# Designing a minibinder against a Sphingomonas DUF6894 protein

How does a small protein grip a surface made of an exposed β-strand and many arginines? The strand offers backbone hydrogen bonds only to a well-aligned partner, while the arginines are flexible, charged and comfortable in water. This is the problem posed by our target, a DUF6894 family protein from an unclassified Sphingomonas. All structures and outcomes here are computed predictions, and none has been checked at the bench.

Target sequence: MPNYVFRVRTPDNVSHRVQRDELPDLDAAMARAQRFARTLVRNPARRGNREIGGTVDVEIADRAIARLLLSEVAHQIS

Starting minibinder, 85 residues: MSEEFLEKFLSEVARLLRKYRRLGRNLDIRIEVYPGSLSFELVYRKDPDAPPGESAGESIEFPTVTPENLKNIVDEIDDFLEELQ

Folding the sequences together gives this model.
């Protein structure tokens, strides 16, 4: 199973929070990324994310293959 | 890189490692020093005995730590470690 990396970037790119997981395919990786993004949007004060203008990147082999905008995720669940 | 900046940052990291000593064996730290800045990475590995890159875990990375952002970065490291406990 491929190793996926989920990289949360602050808008100023100063801070990267990174999670790694082995997942069967891209669909599983995107579902995981959406869940991660929703958690970040709901709990901004607790995670050191100073602004909901950042991104969650889905990476494989050190290459970003998808990007979620936290501002769009916030709109989706508000 | 001023010696005062490096010493201040390292002192803050050491303080946080003592505060969160229960995580000790699960944490890996990487620091690279450049003129005027440093990069800092803190990796939490759920299995401390797994080969590098093989353990499910989390990390927080700061590609560029400077005197201007040092305090905010220390706060973010503190928050990251608190959430792991």
């Amino acid at each position: 199973m491929p190793n996926y990396v989920f990289r949360v970037r602050t808008p100023d790119n100063v801070s990267h929070r990174v999670q790694r997981d082995e997942l069967p395919d891209l669909d599983a990786a995107m579902a995981r990324a959406q869940r991660f993004a929703r958690t970040l949007v709901r709990n901004p004060a607790r995670r050191g994310n100073r602004e909901i203008g950042g991104t969650v990147d889905v990476e494989i082999a050190d290459r970003a293959i998808a990007r979620l905008l936290l501002s769009e995720v916030a709109h989706q669940i508000s | 890189m001023s010696e005062e900046f490096l010493e201040k940052f390292l002192s803050e990291v050491a303080r946080l490692l003592r505060k969160y000593r229960r995580l000790g064996r699960n944490l890996d730290i990487r620091i690279e020093v450049y003129p005027g800045s440093l990069s800092f990475e803190l990796v939490y590995r759920k299995d401390p005995d797994a080969p590098p890159g093989e353990s499910a875990g989390e990390s927080i990375e700061f590609p560029t730590v400077t005197p201007e952002n040092l305090k905010n970065i220390v706060d973010e490291i503190d928050d990251f470690l608190e959430e792991l406990q």

The binder's third strand initially pairs with target His16, Val18 and Arg20, while its third helix meets target Val14, Ser15 and Arg17. Substitutions are always in the binder, and each trial is compared with the baseline, the best design up to that point.

## The paired strand and the helix beside it

Trial 1 combines Ser55→Gly in a loop, Gly57→Leu in the strand and Asn72→Arg in the helix. Of the old residues, only Gly57 has a steady contact, a backbone hydrogen bond with target Arg20. The set is expected to help greatly and becomes the baseline. Leu57 keeps that bond, Gly55 has no steady partner, and Arg72 rests against target Val14 while forming a salt bridge with target Asp12. Binder Glu83 also gains a bridge to target Arg46. The new charge pairs plausibly contribute, but no substitution can be credited alone.

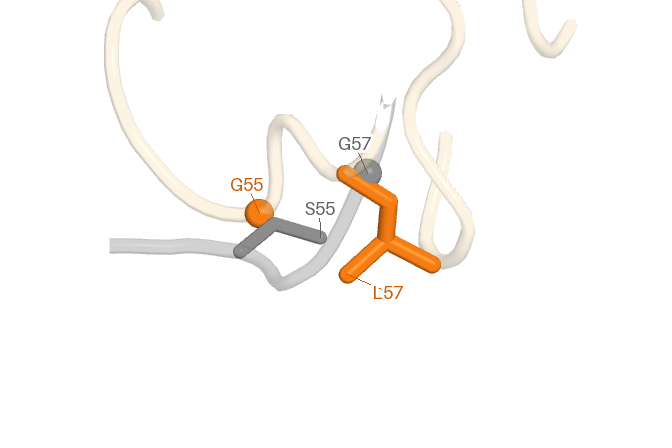
Gly57→Leu and Ser55→Gly, with old side chains in gray and new ones in orange; target residues, blue in close-ups, are too distant to appear here. Dashes in these pictures mark polar contacts in a single prediction; the description keeps to bonds found in a majority of the models.

Trial 2 makes Ser59→Glu, where the backbone pairs with target Val18. No real difference is expected, so the baseline stands. The pairing persists and the binder's loop gains hydrogen bonds to target Arg20, but binder Glu61 loses its salt bridge to target Arg7. Gains and losses may cancel.

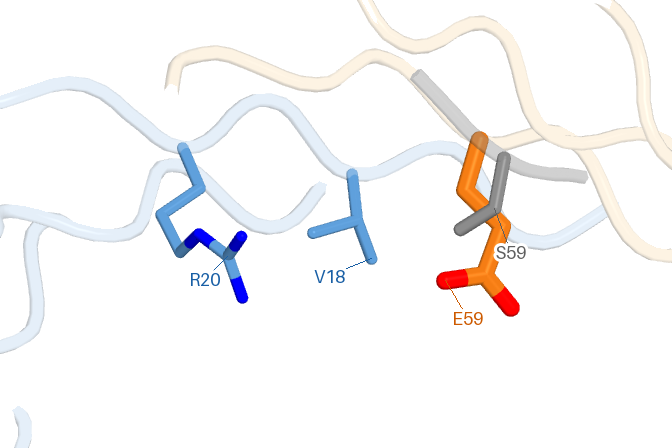
Ser59→Glu with target Val18 and Arg20.

In trial 3, Glu83→Lys replaces a helix residue that forms salt bridges with target Arg17 and Arg46. This is expected to hurt badly. The binder can no longer be placed reliably, probably because a positive charge now faces the arginines that the acid attracted.

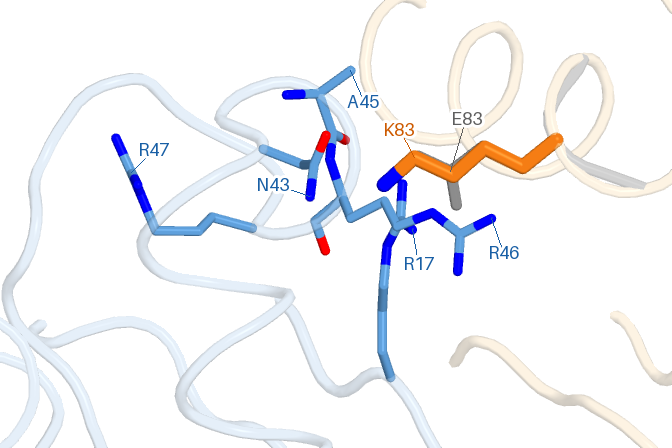
Glu83→Lys overlaid on the earlier pose, near target Arg17, Asn43, Arg46 and Arg47.

Trial 4 joins Glu54→Ser, Ser59→Glu and Asn69→His. Loop residue Glu54 has no steady contact, Ser59 pairs with target Val18, and Asn69, in another loop, grazes target Val14. Together they are expected to help, and all are carried forward. His69 now sits against target Val14, Glu59 keeps the pairing, and the backbones of Ser54 and Gly55 bond to target Arg20. Since Ser59→Glu alone is neutral, the benefit likely involves one or both of its companions.

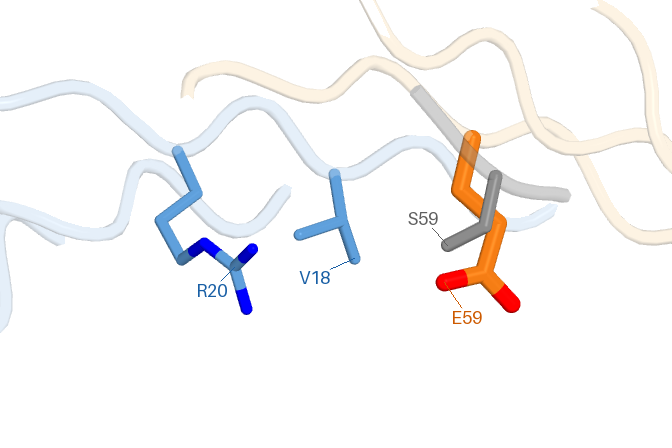
Ser59→Glu in trial 4, beside target Val18 and Arg20.

Trial 5 tests Arg72→Glu. The arginine bridges to target Asp12 and touches target Val14, but also lies near the like charge of target Arg46. The reversal is expected to hurt. Glu72 merely brushes target Asn49, suggesting that the lost contacts outweigh any relief from repulsion.

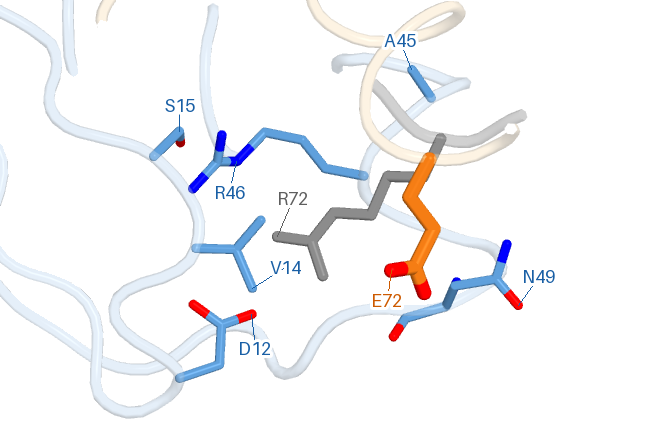
Arg72→Glu among target Asp12, Val14, Arg46 and Asn49.

Phe80→Tyr, in trial 6, adds a hydroxyl to a ring on the helix that lies against target Arg17. It is expected to hurt. The ring keeps its contact, but the binder loses hydrogen bonds to target Gln19 and Arg20 while gaining contacts with target Val18 and Arg7. Accommodating the hydroxyl may shift the whole interface.

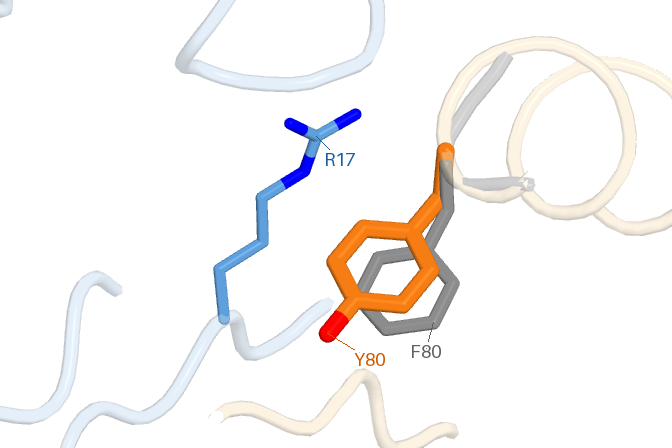
Phe80→Tyr beside target Arg17, with the old binder overlaid on the new pose.

## The strand and its flanking loops

Trial 7 combines Ala56→Gly, Glu59→Asp and Ile60→Arg, whose old residues contact target Asp21, Val18 and Arg17, respectively. The combination is expected to hurt severely, and no dependable bound arrangement emerges. Arg60 could repel target Arg17, and aspartate generally suits strands poorly, but these causes cannot be separated.

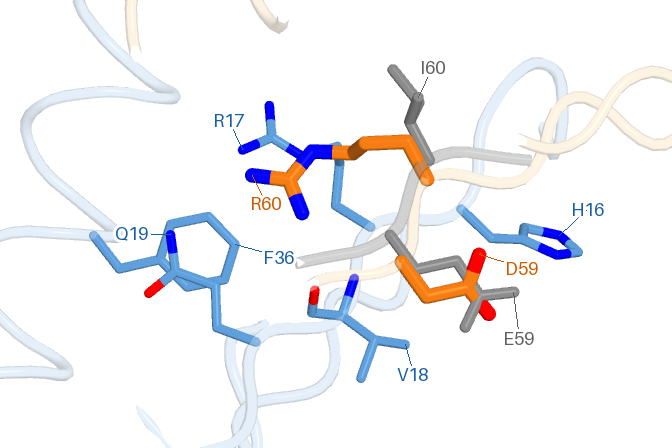
Glu59→Asp and Ile60→Arg overlaid on the earlier pose, near target His16, Arg17, Val18 and Gln19.

Trial 8 makes Leu57→Gly, Glu59→Gln and Glu61→Asn. These positions pair with the backbones of target Arg20, Val18 and His16, and Leu57 also leans against that arginine. These substitutions are expected to hurt. Backbone pairing survives and Gln59 adds contacts with target Val18 and Arg20, but the leucine's packing and the loop's bonds to target Arg20 disappear. Glycine and asparagine may also make the strand less stable.

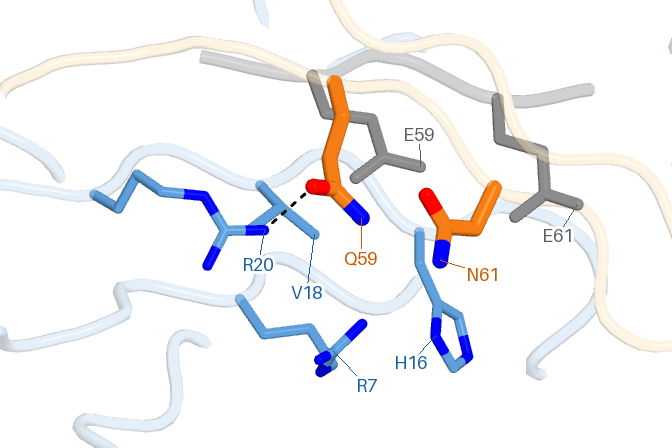
Glu59→Gln and Glu61→Asn with target Arg7, His16, Val18 and Arg20.

Trial 9 brings together Gly55→Met, Pro63→Arg and Arg72→Glu. In the baseline, Gly55 bonds through its backbone to target Arg20, Pro63 rests on target His16, and Arg72 engages target Asp12 and Val14. The set is expected to hurt greatly, leaving the binder's position uncertain. Arg72→Glu is already unfavorable alone, and the loop substitutions may add to the damage.

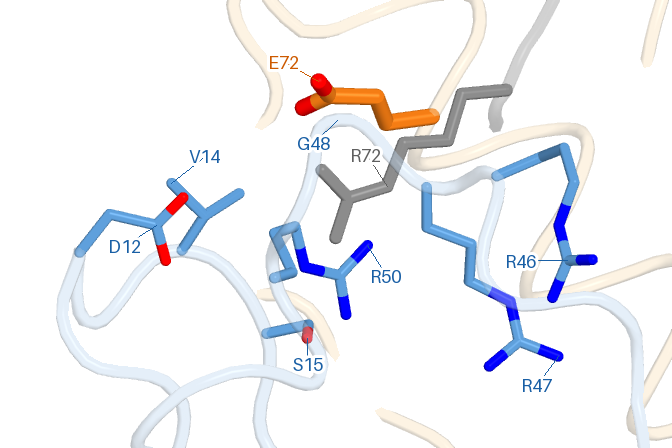
Arg72→Glu in trial 9, near target Asp12, Val14, Arg46 and Arg47.

Trial 10 changes only Gly55→Leu, at the loop's backbone bond to target Arg20. This alone is expected to hurt badly, and it yields no trustworthy complex. The loop probably needs glycine's small size or its freedom to adopt unusual backbone angles.

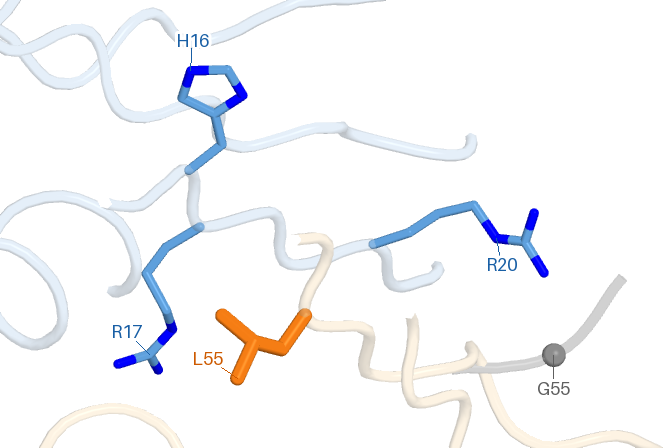
Gly55→Leu overlaid on the earlier pose, with target His16, Arg17 and Arg20.

In trial 11, Glu61→Arg reverses a charge where the backbone pairs with target His16. The substitution is expected to help and enters the baseline. Arg61 keeps the pairing and adds packing and another hydrogen bond to that histidine, while binder Asp79 bonds to the backbone of target Ala45. A long, basic side chain may suit this spot, perhaps partly because it lies beside the binder's own acidic Glu59.

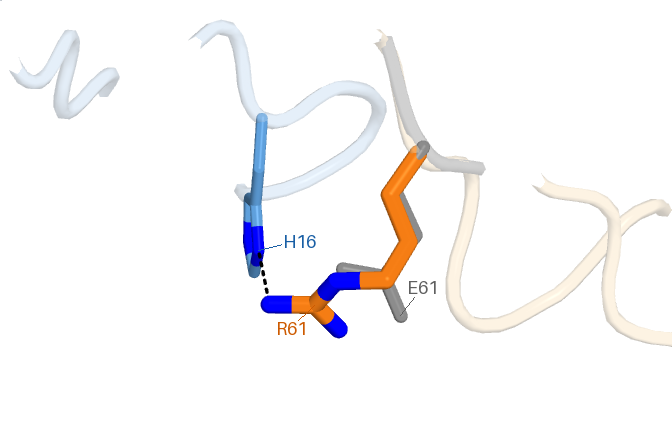
Glu61→Arg beside target His16.

Trial 12 makes Gly53→Gln at a loop residue that only skims target Arg20. It is expected to hurt severely, with no reliable placement of the binder. So faint a contact does not explain the result; glycine may instead be needed for the loop's shape.

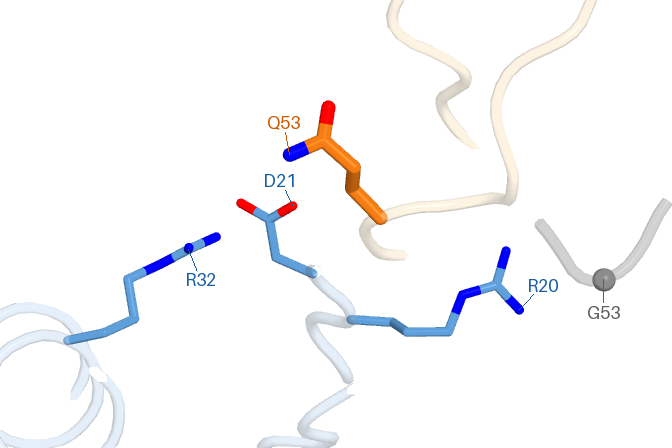
Gly53→Gln overlaid on the earlier pose, near target Arg20, Asp21 and Arg32.

## Side chains along the strand

Phe62→Ile, in trial 13, replaces a ring that touches target Val14 and Ser15. This is expected to help, and the baseline takes it up. Ile62 contacts only the serine. Elsewhere, binder Glu83 gains a hydrogen bond to target Asn43, binder Arg72 is no longer close to target Arg46, and binder Asp75 loses contact with target Ala45. The smaller, strand-favoring side chain may let the helix settle more comfortably.

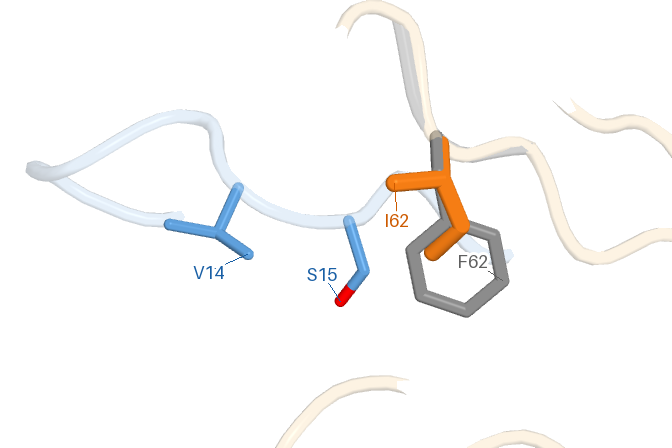
Phe62→Ile with target Val14 and Ser15.

Trial 14 tests Leu57→Asn, where leucine both pairs with and lies against target Arg20. It is expected to neither help nor hurt, so leucine stays. Asn57 keeps both contacts and adds a hydrogen bond, and binder Glu59 forms a salt bridge with the same arginine. The loop's bonds to that residue are lost, however, which may offset the gains.

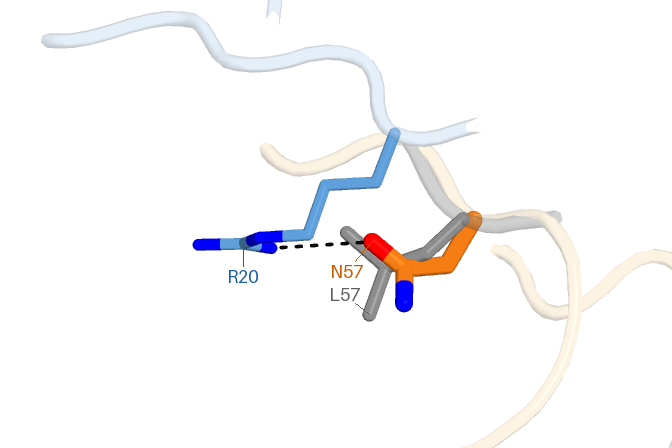
Leu57→Asn beside target Arg20.

Trial 15 makes Leu57→Met at the same contact with target Arg20. Methionine is expected to hurt. It retains the local contacts, while binder Glu83 loses its bond to target Asn43, so the cause is unclear. Leucine and asparagine share a compact, branched shape that may fit better than a flexible chain.

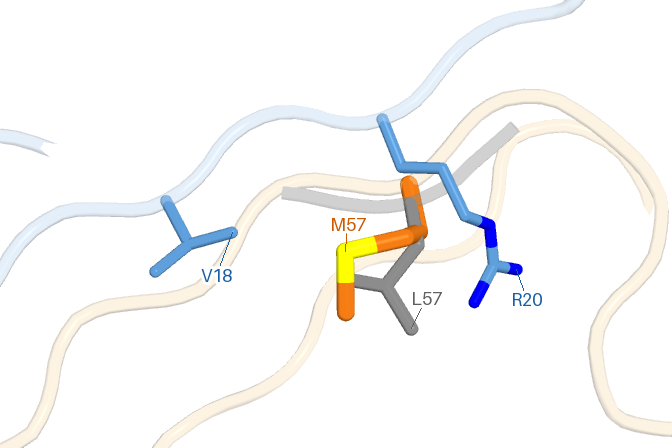
Leu57→Met with target Val18 and Arg20.

In trial 16, Arg61→Lys replaces a residue that pairs with and rests against target His16. Little change is expected, and arginine is retained. Lys61 keeps only the backbone bond, suggesting that charge or length matters more here than packing against the histidine.

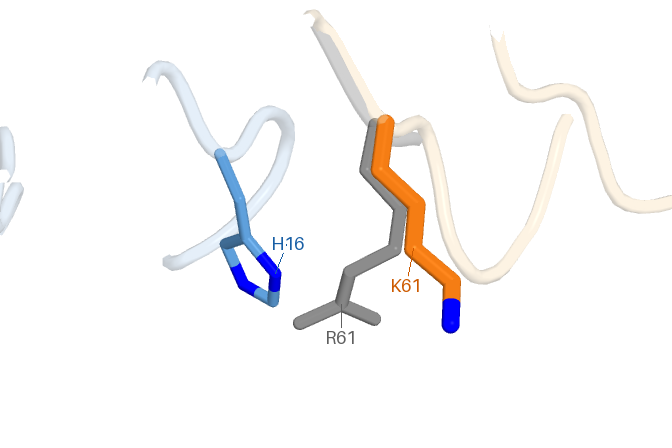
Arg61→Lys beside target His16.

## The whole interface

The best design is the baseline from trial 13, predicted to be far better than the start. It carries Glu54→Ser, Ser55→Gly, Gly57→Leu, Ser59→Glu, Glu61→Arg, Phe62→Ile, Asn69→His and Asn72→Arg, and its interface is modelled with confidence.

Final sequence: MSEEFLEKFLSEVARLLRKYRRLGRNLDIRIEVYPGSLSFELVYRKDPDAPPGSGALEEIRIPTVTPEHLKRIVDEIDDFLEELQ

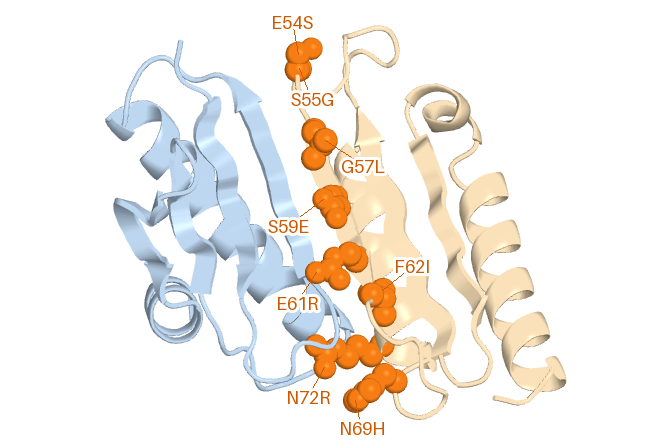
The final complex, with the target in pale blue, the binder in pale orange and side chains that differ from the start as orange spheres.

The predictions favor a binder whose positions 57, 59 and 61 pair with the backbones of target Arg20, Val18 and His16. Along that strand they prefer leucine or asparagine at 57, arginine or lysine at 61 and isoleucine at 62, while 59 accepts serine or glutamate. Binder Ile60 and Phe80 supply nonpolar surfaces against target Arg17, and binder His69, Arg72 and Ile73 gather around target Val14.

On the helix, the favored charges match their local partners: Arg72 faces target Asp12, and Glu83 faces target Arg17. Binder Asp75, Asp78 and Asp79 also pair with target Arg47, although no trial tests them. The predictions argue against reversing the charge at 72 or 83, placing tyrosine at 80 or methionine at 57, and replacing the loop glycines at 53 and 55 with bulky residues.